The starting design is a 68-residue helical minibinder against peptidoglycan-associated lipoprotein from Gemmatimonadota.

Target sequence: MRRRPGLVPLALIALSALGCGKKAEPVVDVPTSNPPAPAPVPPPPAPATNPTDPNAEAARVTAAVRAELGNVIHFDYDQDAIKPEDRPILDRKAAILQANASLRIRISGHADDRGSDEYNLVLGNKRALAAKRYLESKGIAASRIDVASFGEERPADPGQNETSWAMNRRDEFEIIAGGERLVQPR

Starting binder sequence: MSEADKKLLASLKNEKDREMFKELLATKTSGETIEVIRKIHSSEDKSDELYEVVYEKVKRKTEEALAQ

Computed backbone of the complex, before any changes:
Amino acid sequence: MRRRPGLVPLALIALSALGCGKKAEPVVDVPTSNPPAPAPVPPPPAPATNPTDPNAEAARVTAAVRAELGNVIHFDYDQDAIKPEDRPILDRKAAILQANASLRIRISGHADDRGSDEYNLVLGNKRALAAKRYLESKGIAASRIDVASFGEERPADPGQNETSWAMNRRDEFEIIAGGERLVQPR
Amino acid sequence: MSEADKKLLASLKNEKDREMFKELLATKTSGETIEVIRKIHSSEDKSDELYEVVYEKVKRKTEEALAQ
Repeated sequence: MRRRPGLVPLALIALSALGCGKKAEPVVDVPTSNPPAPAPVPPPPAPATNPTDPNAEAARVTAAVRAELGNVIHFDYDQDAIKPEDRPILDRKAAILQANASLRIRISGHADDRGSDEYNLVLGNKRALAAKRYLESKGIAASRIDVASFGEERPADPGQNETSWAMNRRDEFEIIAGGERLVQPR
Repeated sequence: MSEADKKLLASLKNEKDREMFKELLATKTSGETIEVIRKIHSSEDKSDELYEVVYEKVKRKTEEALAQ
């Protein structure tokens, strides 16, 4: 009589279900707001000590310019006016756009979550338009700048305090074309 | 339609902008209003004037609701 192979391992099976306590059934519903974008990756470190490869230098410069172009500006509560301390940030973006003629960007406006959804949606759009008009006043063609608004739907910080709300009242800047190789403004 | 709404509508020279603003004025609920605002914001053939008129309307509506 031949011995049967395939002895079943010890019956550890039944215990796992009872050990969970109250298991939350995963809700597979689509969130009512889009999840936050991942944090931006920091720029890469400087190249090694060897002589500069022209392609590596161009890539390093492009990454630095992309980082500067993405610098966020902020707004006071219920305001769409460009703050004086943010004007140098926008002046730098204008210089970058002037030095990189094929560059096109999108400005996305955001609000904190105080106020109605509809008001915050239009306030975000107004904030994006304010930055666009500032860049146009520096000579950037309107066709190079798209605007969008997310209202309160994409908080930078989900907290319910002034520190978080101040981070949420912002414009974000995204490259939509011409960003593959960028040069520093003169 | 209120006198303020008539003035805002009259300031829009583009017929497509006027039609989109009329659609906004016809909404009855906050959800309908949000959907129309998103439609306006995503349209590629509207003017900056429409954005400003929509902002002024929604701001005034919010201020009136707060004044009770």

The binder's third and fourth helices lie against a helical stretch of the target from Asp117 to Leu129. Binder Ile37, His41, Tyr55 and Val58 cover a hydrophobic patch around target Leu121 and Val122, while binder Arg38 and Lys61 form salt bridges to target Glu153 and Glu118, respectively. All structures and outcomes here are computed predictions, untested by experiment. Each candidate is built on and compared with the incumbent, the best design so far.

## Candidate 1

I37M comes out far behind in the prediction. The original isoleucine rests against target Glu118, Leu121 and Val122, whereas the variant cannot be placed reliably. A compact, branched side chain may fit here better than flexible methionine.

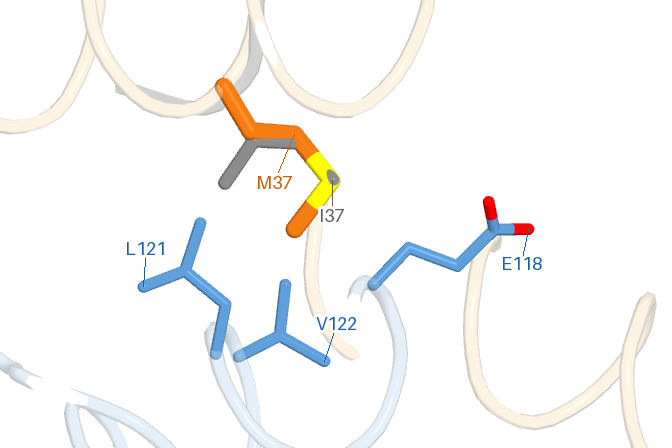
I37M overlaid on the incumbent's pose near target Glu118, Leu121 and Val122, with the old side chain gray, the new orange and target residues blue. Only one of the repeated predictions is pictured each time, with dashes for its possible hydrogen bonds; some don't hold up in repeat predictions, and the text doesn't count them.

## Candidate 2

I37R/R38K/H41N/V58A falls far behind, with no dependable binding geometry. Placing a charge beside target Leu121 and Val122 while shrinking the binder's Val58 plausibly spoils hydrophobic packing, but no single substitution can be blamed.

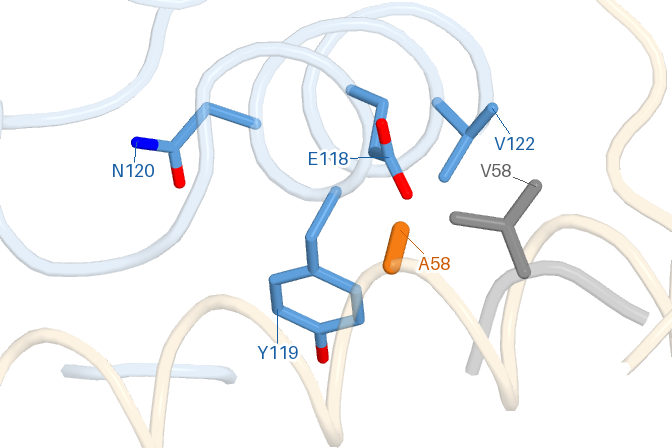
V58A overlaid on the incumbent's pose near target Glu118, Tyr119 and Val122.

## Candidate 3

H41Y comes out ahead in the prediction and becomes the incumbent. Tyrosine meets the same target residues as histidine: Leu121, Val122 and Asn125. Its larger ring may cover them more fully, although the contacts alone do not explain the gain.

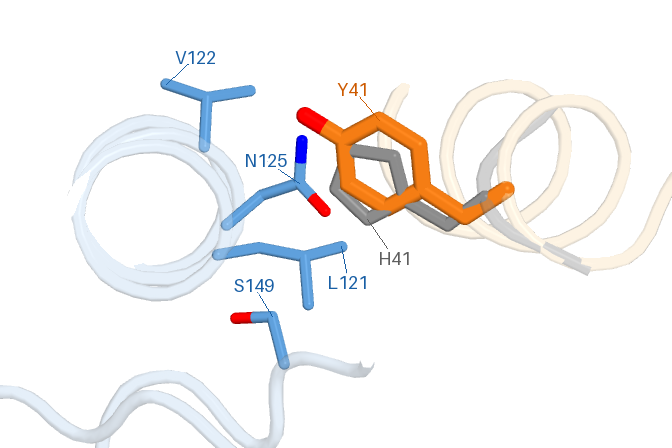
H41Y with target Leu121, Val122, Asn125 and Ser149.

## Candidate 4

With S30Q/I37W/Y51L/K61N, the design drops far behind and has no trustworthy placement. The substitutions replace binder Ser30 and Lys61, the polar partners of target Glu118, and put a bulky ring beside target Leu121 and Val122. Either change could contribute.

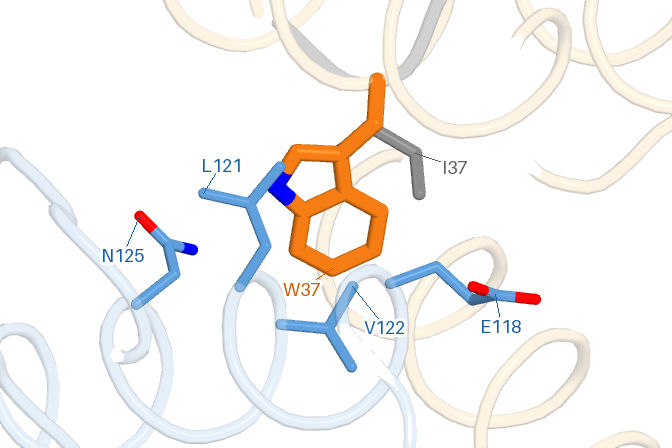
I37W overlaid on the incumbent's pose near target Glu118, Leu121, Val122 and Asn125.

## Candidate 5

T62H moves ahead and is carried forward. Threonine only grazes target Ser116 and Tyr119, while histidine lies against Gly115 and Tyr119. Its polar ring may suit this edge of the site, offsetting the lost contact between binder Tyr41 and target Leu121.

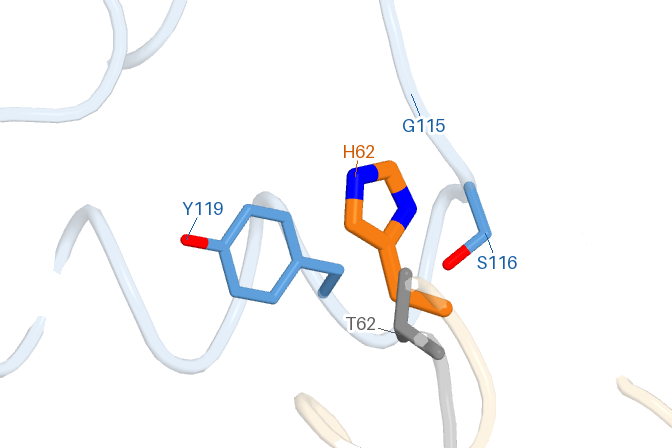
T62H with target Gly115, Ser116 and Tyr119.

## Candidate 6

The prediction puts K59E far behind. Lysine's contact with target Tyr119 gives way to a salt bridge from glutamate to target Lys126. However, binder Glu52 loses its own bridge to Lys126, and binder Ile37 loses target Val122. The new ion pair apparently displaces an existing one at a cost in packing.

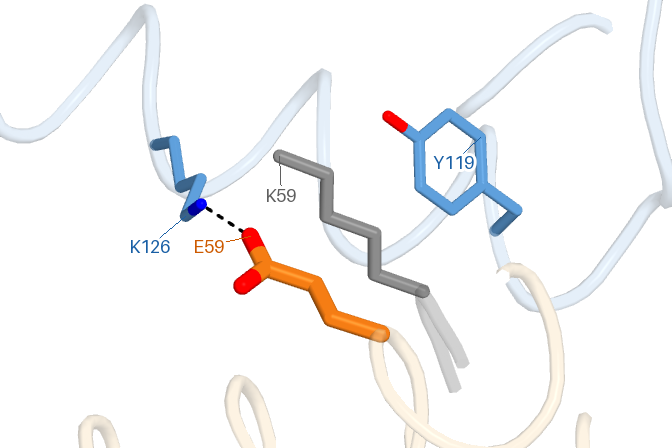
K59E with target Tyr119 and Lys126.

## Candidate 7

R38E/Y41F/V58L/K59E also finishes far behind. Binder Phe41 reaches target Leu121, but Leu58 lacks valine's contact with target Tyr119, and reversing the charge at position 38 removes the bridge to target Glu153. Repulsion from this largely acidic site is a plausible contributor, though the effects cannot be separated.

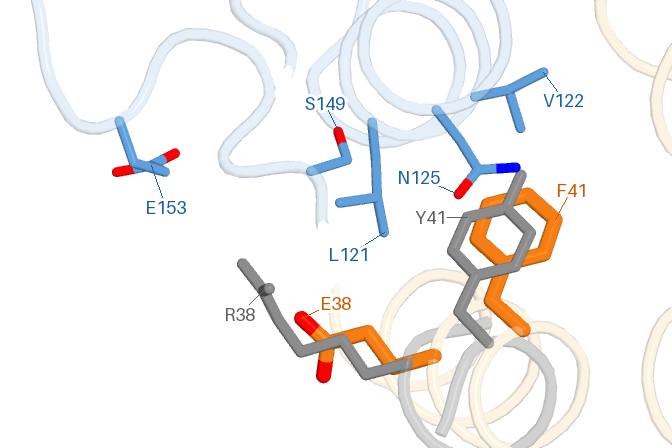
Y41F and R38E with target Leu121, Val122, Asn125 and Glu153.

## Candidate 8

V58M comes out ahead and joins the incumbent. Like valine, methionine contacts target Glu118, Tyr119 and Val122. With the partners unchanged, a closer fit by the longer, flexible side chain is only an inference.

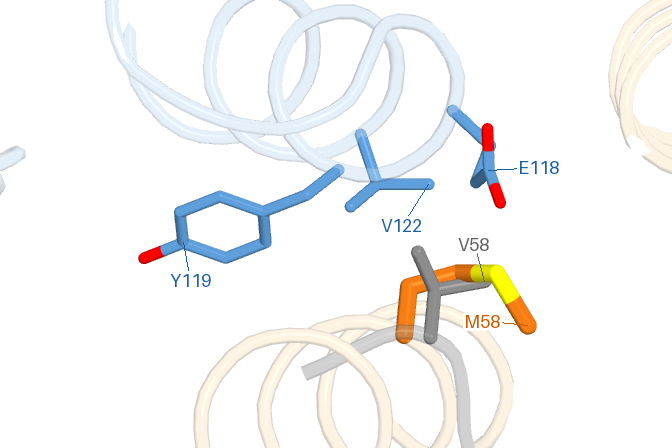
V58M with target Glu118, Tyr119 and Val122.

## Candidate 9

H62I lands far behind in the prediction. Histidine touches target Tyr119 in the current incumbent, and isoleucine touches Gly115 as well, so the contacts do not account for the loss. This edge may prefer a polar side chain.

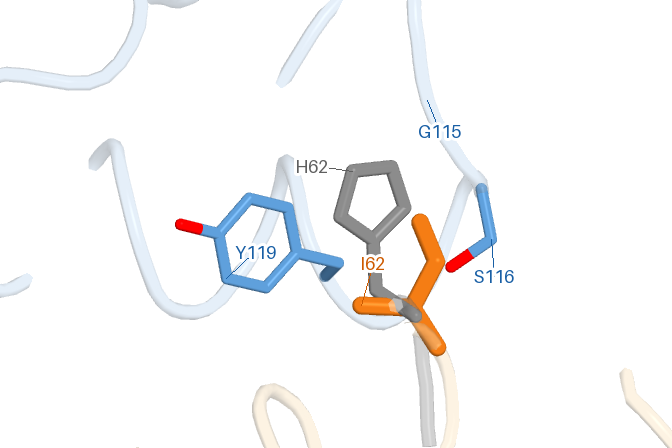
H62I with target Gly115, Ser116 and Tyr119.

## Candidate 10

E52P leaves the design behind the incumbent. Glutamate's salt bridge to target Lys126 disappears, and proline makes no lasting contact in its place. Lacking a backbone amide hydrogen, proline may also disturb the binder's fourth helix.

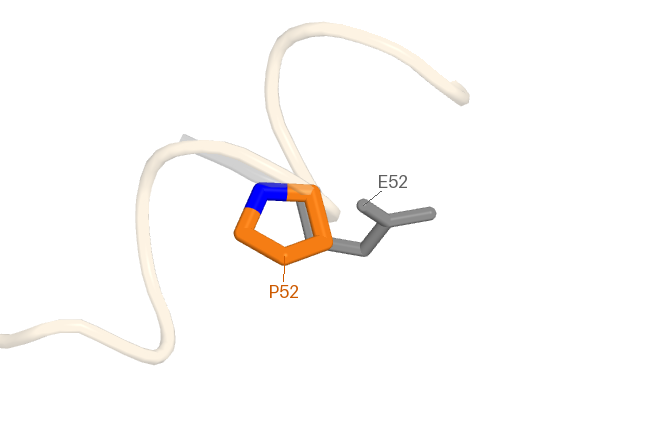
E52P, with the incumbent overlaid on the candidate's pose and no target residue close enough to draw.

## Candidate 11

K22L/Y51V/E56Q/K57Y comes out ahead, and all four substitutions are kept. Binder positions 22, 56 and 57 have no persistent target partner before or after, and position 51 still only brushes target Asn125 and Leu129. Binder Lys61 even loses its bridge to target Glu118. The contacts leave the gain unexplained; an effect on the binder's own fold is possible.

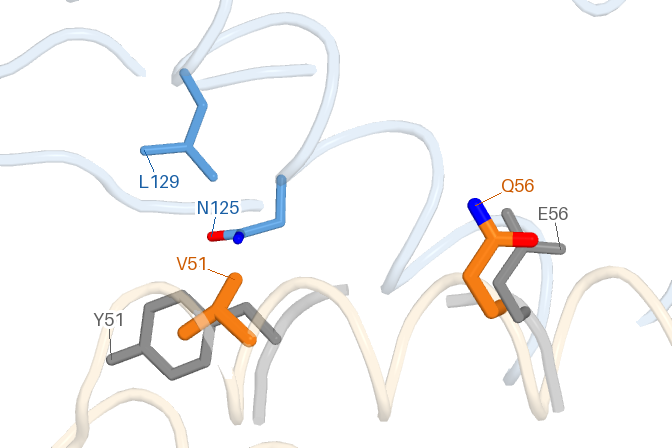
Y51V and E56Q with target Asn125 and Leu129.

## Candidate 12

I37K ends far behind in the prediction, without a credible docked position. Isoleucine covers target Leu121 and Val122, and burying lysine's charge against these nonpolar side chains is probably costly.

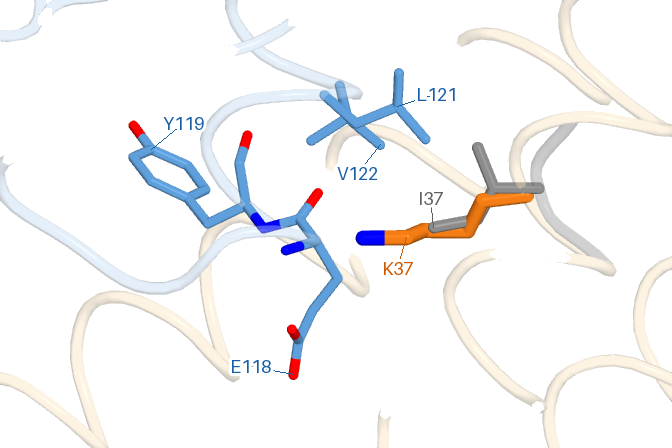
I37K overlaid on the incumbent's pose near target Glu118, Tyr119, Leu121 and Val122.

## Candidate 13

A4E/Y41Q/Y55F/H62N comes out about level, so the incumbent stays. Binder Gln41 and Asn62 form hydrogen bonds to the target backbone at Leu121 and Ser116, respectively, and binder Phe55 adds contacts with target Tyr119 and Leu123. Meanwhile, binder Arg38 loses target Glu153 and binder Ile34 loses target Asp117. Gains and losses may roughly cancel.

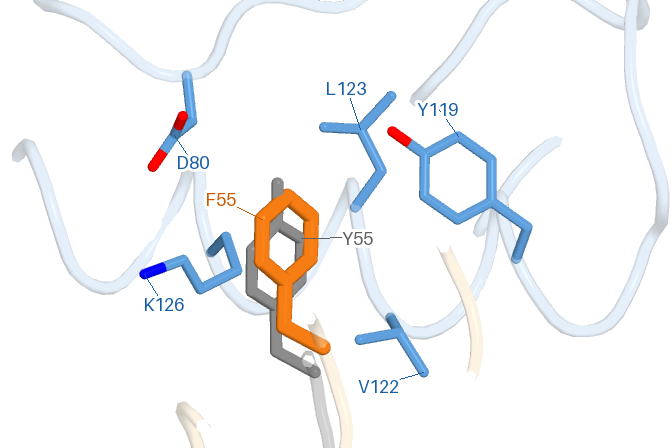
Y55F with target Asp80, Tyr119, Val122, Leu123 and Lys126.

## Candidate 14

The prediction places K59T behind. Lysine lies against target Tyr119, which threonine scarcely reaches. Together with the K59E result, this suggests that both length and positive charge are useful here.

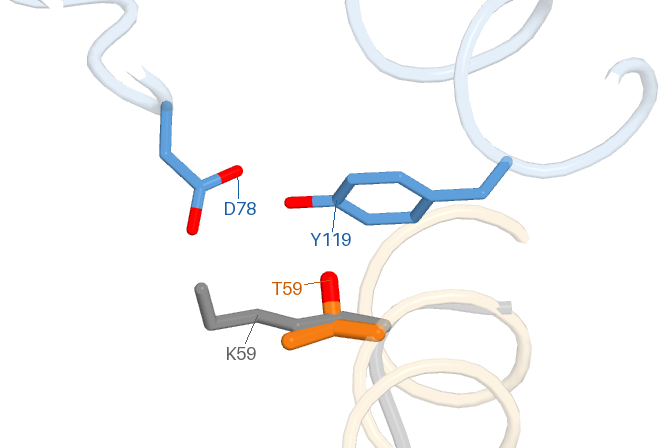
K59T with target Asp78 and Tyr119.

## Candidate 15

I37M/R38A/V54L/M58W comes out behind. Binder Trp58 adds contact with target Tyr119, but Ala38 gives up target Leu121 and Glu153, and binder positions 37 and 41 both lose target Val122. These losses probably outweigh the addition. Methionine at 37 thus permits a modelled complex in this combination, although the rescuing change is not isolated.

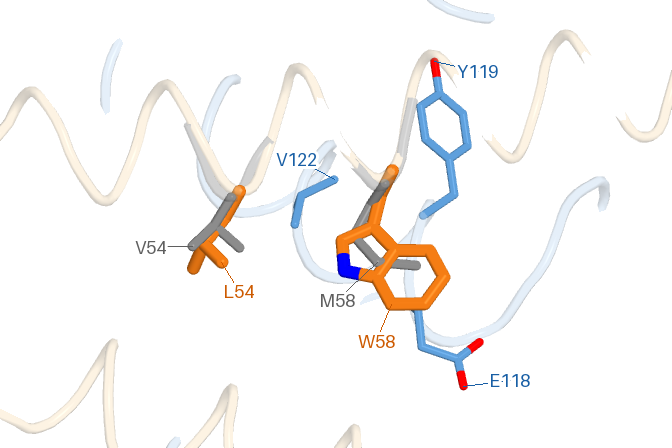
M58W and V54L near target Glu118, Tyr119 and Val122, with the incumbent overlaid on the candidate's pose.

## Final design and interface preferences

Candidate 11 is the best design overall. It carries K22L/H41Y/Y51V/E56Q/K57Y/V58M/T62H and comes out far ahead of the start, with a confidently predicted interface.

Final binder sequence: MSEADKKLLASLKNEKDREMFLELLATKTSGETIEVIRKIYSSEDKSDELVEVVYQYMKRKHEEALAQ

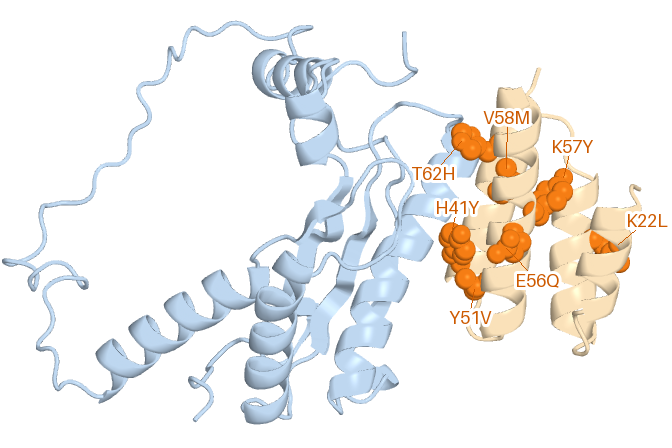
The final complex, with the target pale blue, the binder pale orange and side chains that differ from the start as orange spheres.

The predictions favor hydrophobic cover over target Leu121 and Val122, supplied by binder Ile37, Tyr41, Tyr55 and Met58. Branched isoleucine is preferred at 37, tyrosine over histidine at 41, and methionine over valine at 58. Around this core, binder Ser30 hydrogen-bonds to target Glu118, while binder Arg38 and Glu52 pair with target Glu153 and Lys126. Target Tyr119 is best met by a long lysine at binder position 59 and a polar histidine at 62. Binder Gln41, Phe55 and Asn62 appear tolerable, though only tested together.

The predictions argue against charge at binder position 37, glutamate or threonine at 59, isoleucine at 62 and proline at 52. Replacing binder Arg38 also looks unfavorable, although that evidence comes only from combined substitutions.